The target is a DUF2982 domain-containing protein from Photobacterium, and the sequence used here may be just one domain of it.

Target sequence: MLLATRYFNTSTMSFTLTFMHCQFHSHYGGWTTTWHNIAHIDHATLGSQGWHSSLPWIGIRLKSYDHFIQTICPRVASRILLEQRILLVMALKHSDSPNYQLEDILFDDSPFITQNGEQLLGLQAMLANRMRYNRELLGFDFFIADDVLDRPINDFIGLLRRYKAAAA

The binder is a nanobody of 119 residues. Both chains are numbered sequentially, without an antibody numbering scheme.

Starting sequence: QVQLVESGGGLVQAGGSLRLSCAASGITDEIAVMGWYRQAPGKERELVAGILRLIGKTYYADSVKGRFTISRDNAKNTVYLQMNSLKPEDTAVYYCAARLIGGLEIDYWGQGTQVTVSS

Modelled complex:
């Protein structure tokens, strides 16, 4: 199968898909990761036994946080922390138990040691910590909202998976 | 599917200590949160303590904070509840509970173990 560099654009958001990279662009900057650094791409879901619902989000699980966090634009990192917090809040709220102290989890900026031994501080640490909580509770490190896509979410997941498979 | 087996319950005098254990088996890599709930006669089941399996962040009900400690041994897929300074009000059946990744409610429960604190 031949894949080429593709550029997808909405009025405010865009993606560039190359043989090597998945790149997101917005007014606030963007992020980049290699296909090799993506472990899993799927529809995010939440629910009870037998009643899981697909959310309007694509979930991304990375192999290593180092390059992603070190190269993401700070304003995009901040928007991930704020806009995607609702997913973690939903996962932390449990019908049979009291809530965690949500602020302690949502804004955890404890120093973070990456897989390569790098110490992250400040905003980068907060993003790394958020990605770990997301992974443990939701199965993904961060998400892509369906409202930034130029096509139905399942079609876009299929496209991303094809690029990832071609890069292997 | 996950199976949870509690142990360590029993009778103890007020002020004493007990340690509960909960061993998990089956598809344990899908467990996000493990914890302990309790139910006293005539009362609703209530959360006692919980722990995120990998991150290890813990949480406690106000009534047990400072007296109970939850911990984990991921190599054994086991969580522990160390209960110190026990009071008659702590008398209940204690249940181990597990919530899976992406779950909004407890997915698996243990059979329960009785803790009785005499005055």

The site on the target includes a strand and turn from T45 to H52, a stretch from M90 to I105, and a helical segment from R132 to L138. All structures and outcomes described here are model predictions, not experimental results. Each step is compared with the parent sequence, the best design up to that point.

We begin with I101L in the binder's CDR3, and predicted binding gets much worse. I101 rests against the target's L138, whereas the leucine variant has no reliable placement on the target. Both side chains are hydrophobic and equal in size, so the position of the branch may be what matters.

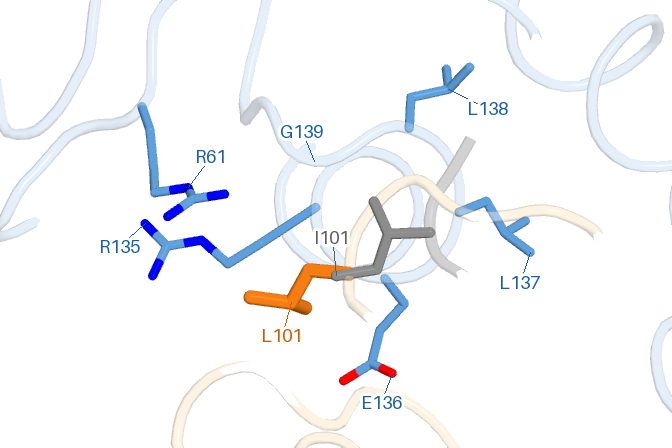
I101L near target L137 and L138, with the old side chain gray, the new one orange and target residues blue. The close-ups each come from a single predicted structure, whose polar contacts are dashed; the description keeps to bonds found in a majority of the models.

With Y59E in place in CDR2, predicted binding is far weaker than for the parent sequence. Y59 lies against the target's Y100, and with glutamate the model cannot settle on a complex. A small, charged group is probably a poor substitute for a ring beside another aromatic ring.

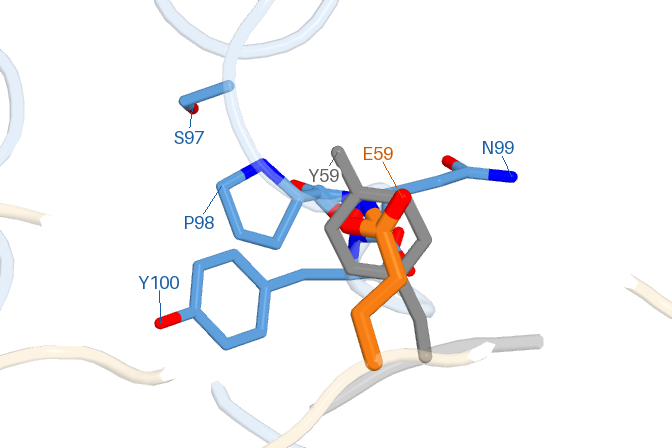
Y59E beside target P98, N99 and Y100.

Next comes G102D in CDR3, and the predicted verdict is a badly impaired binder. G102 forms main-chain hydrogen bonds with the target's G47 and L137, linking the strand and the helix. The aspartate variant docks without confidence. Such a close backbone approach may favor a residue with no side chain.

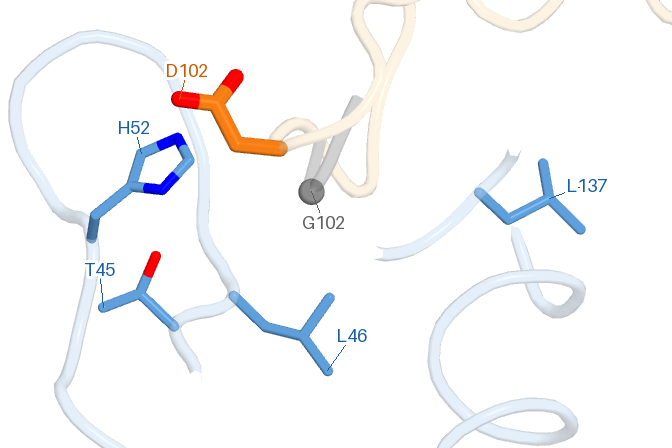
G102D, overlaid on the parent's pose, near target T45, L46, H52 and L137.

Relative to the parent sequence, G103P with L104K makes the predicted interaction much weaker. G103 only grazes the target, while L104 sits against target L46 and G47 and hydrogen-bonds to the G47 backbone. No convincing complex remains. Proline restricts the loop and lysine puts charge into a hydrophobic contact, so either could be responsible.

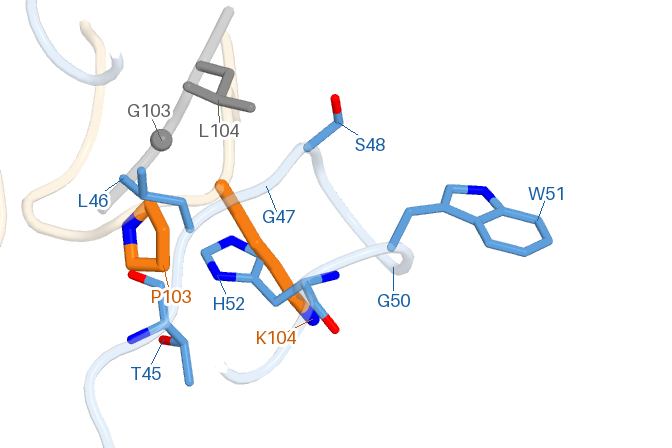
G103P and L104K, overlaid on the parent's pose, along target T45 to H52.

When it comes to L52V in CDR2, predicted binding drops sharply. L52 nestles among the target's Y100, Y133 and E136, and the valine variant finds no dependable position. Valine is still hydrophobic, but it may be too short to fill this space.

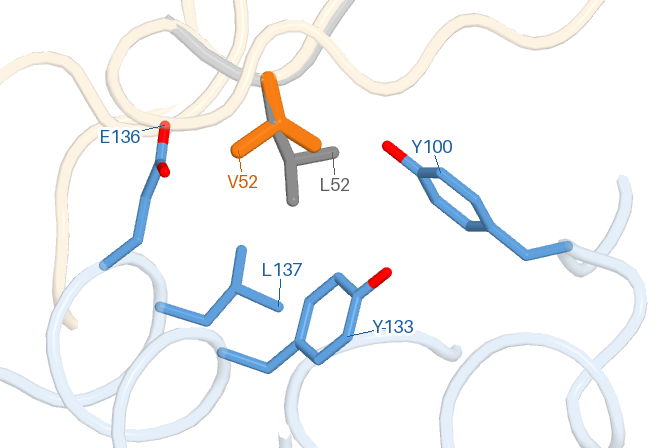
L52V, overlaid on the parent's pose, among target Y100, Y133, E136 and L137.

With R99F and G102F together, binding is expected to be far weaker than the parent's. R99 donates a hydrogen bond to the backbone of target A91, which a phenylalanine side chain cannot do, and the other ring replaces the closely approaching glycine. The docking becomes uncertain, and we cannot divide the blame.

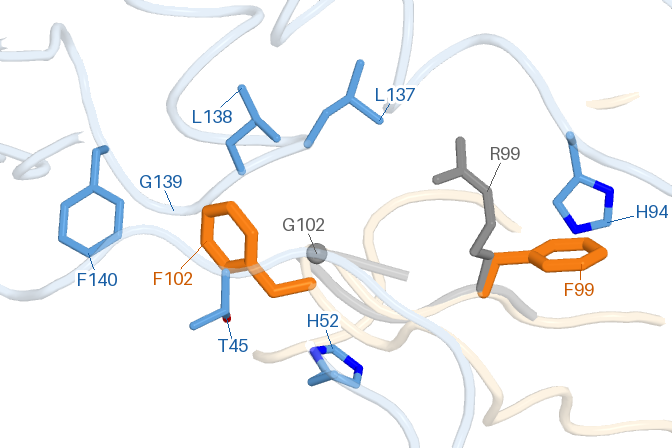
R99F and G102F, overlaid on the parent's pose, near target H52, H94 and L137.

For L104G, the prediction is a severely impaired binder. Glycine keeps the main-chain hydrogen bond to target G47 but gives up leucine's packing against L46 and G47. Elsewhere, binder L52 leaves target Y100, and binder E105 loses its hydrogen bond to target S48. Backbone pairing alone seems insufficient, and the leucine probably helps seat the loop.

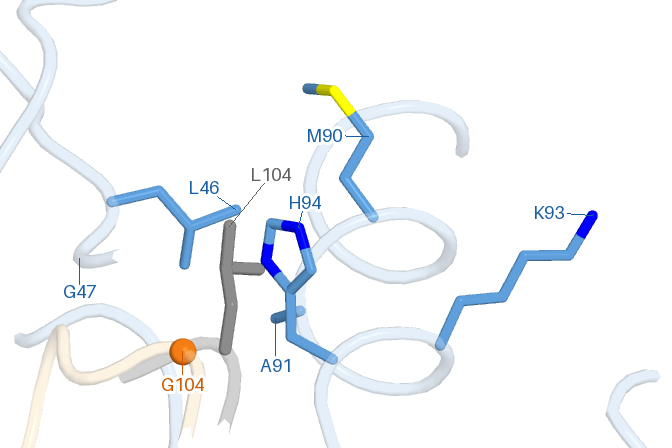
L104G near target L46, G47, A91 and H94.

Compared with the parent, G103S plus D107L greatly weakens the predicted interaction. G103 originally brushes target G47, H52 and A91, while D107 lies against target Q49 and hydrogen-bonds to it through its own backbone. The variant has no trustworthy docked arrangement, so the contacts cannot tell us which change does the harm.

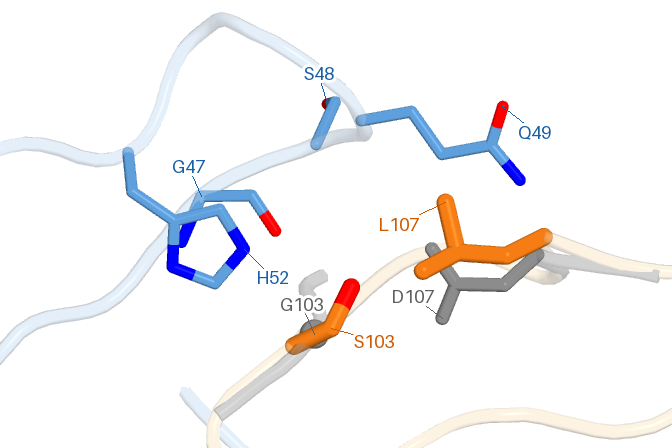
G103S and D107L, overlaid on the parent's pose, near target G47, S48, Q49 and H52.

Now take R99Y with E105A: predicted binding gets much worse. Y99 leans on target H94 in place of arginine's hydrogen bond to A91. E105 hydrogen-bonds to target S48 and packs against S48 and H94, but alanine hardly reaches either. The new aromatic contact apparently cannot repay the combined polar losses.

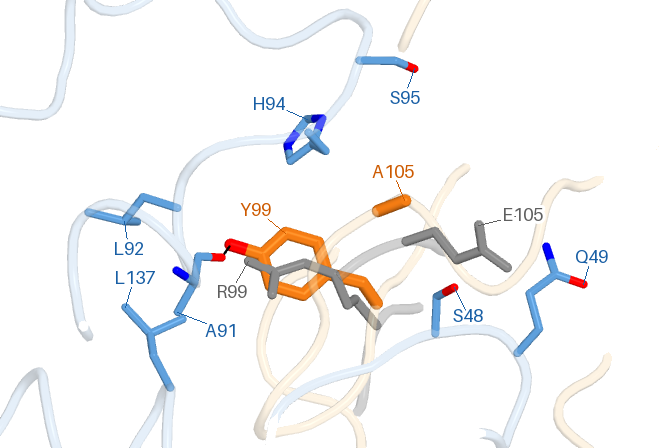
R99Y and E105A near target S48, A91 and H94.

With L52H in place, predicted binding is weaker than for the parent. The nanobody adopts a different pose, in which H52 hydrogen-bonds to target D42 instead of sitting among Y100, Y133 and E136. Together with the valine result, this suggests that the original site suits both leucine's shape and its nonpolar character.

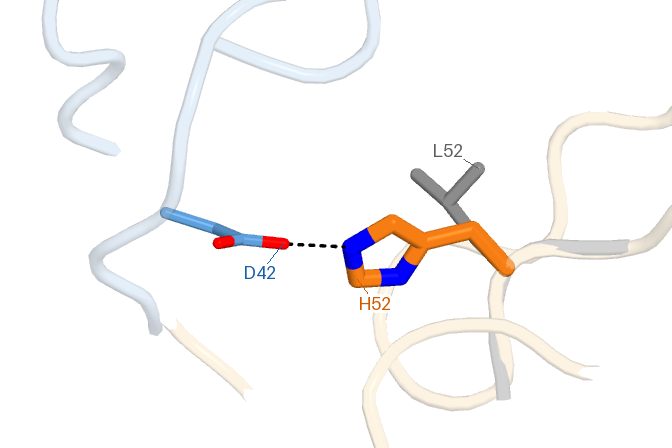
L52H beside target D42, with the old binder overlaid on the new pose.

The L54K variant, in CDR2, is predicted to be a much poorer binder. L54 hydrogen-bonds to target E136 through its backbone, and with lysine no reliable complex emerges. A positive charge might look attractive beside a glutamate, but the target's R132 and R135 are also nearby and could repel it.

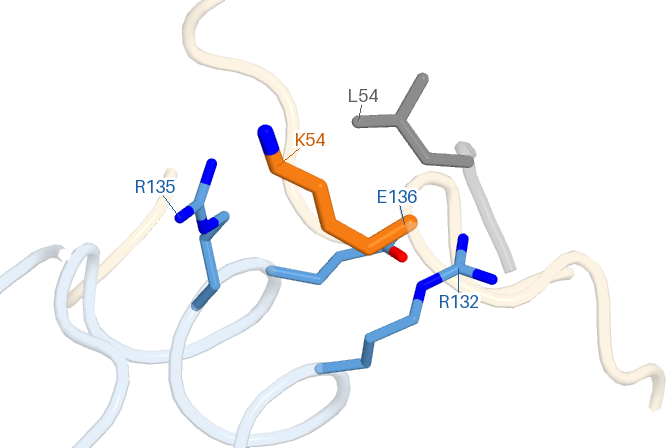
L54K, overlaid on the parent's pose, near target R132, R135 and E136.

Relative to the parent sequence, D107P makes the predicted interaction weaker. Proline still touches target Q49, but the backbone hydrogen bond disappears, plausibly because proline has no amide hydrogen to donate. Binder A32 gains contact with target E136, while binder L52 loses target Y100.

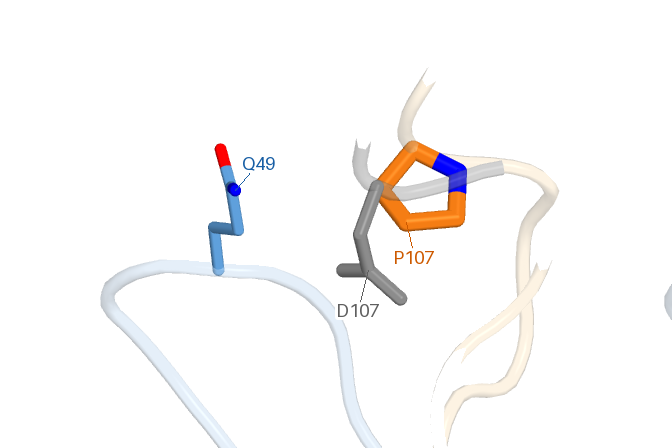
D107P beside target Q49.

When it comes to L54M with G103R, predicted binding gets better. M54 keeps the backbone hydrogen bond to target E136 and adds packing against it. Where glycine made only glancing contact, R103 lies against target G47 and hydrogen-bonds to the backbone of G47 and S48. Binder E105 also gains a hydrogen bond to the target's Q49 backbone, although the L52 contact with target Y100 and the D107 packing against Q49 are lost.

Flexible methionine can fit along a glutamate's carbon chain, and arginine is well suited to exposed backbone carbonyls. Neither change is tested alone, so the credit is shared. Both are carried forward into the new parent sequence.

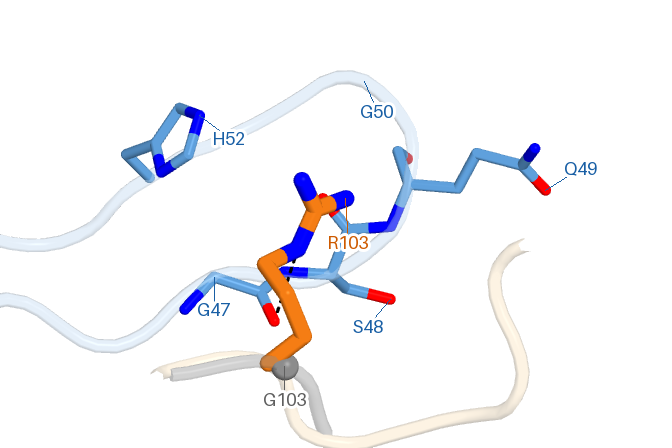
G103R beside target G47, S48, Q49 and H52.

With E105V added, predicted binding is far weaker than for this parent. Valine still touches target S48, but it loses the hydrogen bonds to S48 and Q49 and the packing against H94. New contacts from binder Y60 to target N99 and from binder R103 to target S48 do not compensate. Glutamate's reach and polar tip both appear useful.

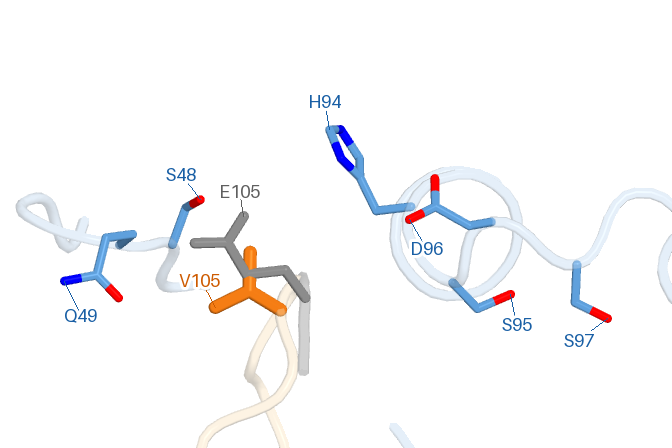
E105V near target S48, Q49 and H94.

For I106F in CDR3, the predicted verdict is an improved binder. I106 just skims target D96, and F106 makes no persistent target contact, so direct contacts do not explain the gain. Elsewhere, binder A32 now meets target E136 and binder R103 meets target S48. The ring may help shape the loop from within the nanobody. This change joins the parent sequence.

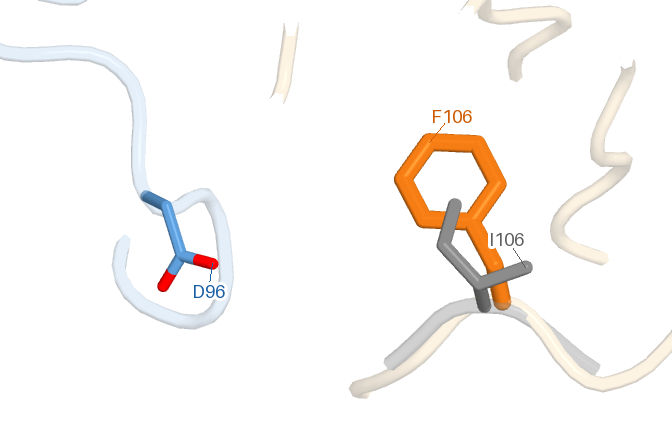
I106F with target D96.

Against that parent, G102W makes the predicted interaction much weaker. Tryptophan retains the main-chain hydrogen bonds to target G47 and L137 and adds packing against G47 and H52. However, binder M54 no longer packs against target E136, nor binder E105 against target H94. The bulky ring seems to win local contact at the expense of the wider fit.

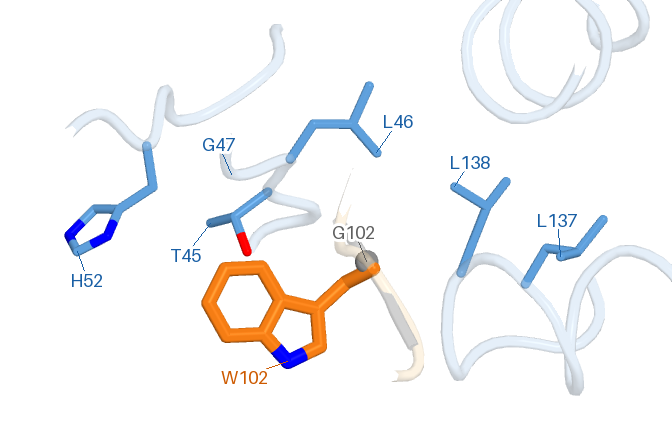
G102W among target G47, H52, L137 and L138.

The best design overall carries L54M, G103R and I106F. It is predicted to bind far better than the starting sequence, and its interface is modelled with confidence.

Final sequence: QVQLVESGGGLVQAGGSLRLSCAASGITDEIAVMGWYRQAPGKERELVAGILRMIGKTYYADSVKGRFTISRDNAKNTVYLQMNSLKPEDTAVYYCAARLIGRLEFDYWGQGTQVTVSS

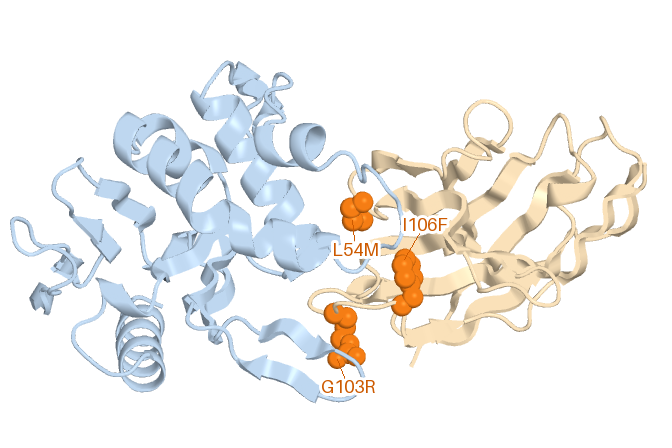
The final complex, with the target pale blue, the binder pale orange and the changed side chains as orange spheres.

So what does this target want? Along its strand, the predictions favor a CDR3 that pairs backbone to backbone with target G47. That calls for glycine at binder position 102, leucine at 104 against target L46, and glutamate at 105 to reach target S48, Q49 and H94. Isoleucine at 101 covers target L138. Arginine is retained at 99 for the target's A91 backbone, though it is only ever replaced alongside another change.

On the helical side, the predictions favor a CDR2 whose backbone at 53 to 55 hydrogen-bonds to target E136, with leucine at 52 against target Y133 and L137, and tyrosine at 59 against target Y100. Binder I55 and K57 also contact target Y133 but are untested. Methionine at 54 and arginine at 103 are favored as a pair, the arginine finally reaching the target's W51 backbone. Phenylalanine at 106 appears to help indirectly.

The predictions argue against adding a side chain at 102, trimming those at 52, 104 or 105, placing lysine at 54 or glutamate at 59, and putting proline at 107. They also disfavor leucine at 101, a reminder that even a conservative change can be costly at this site.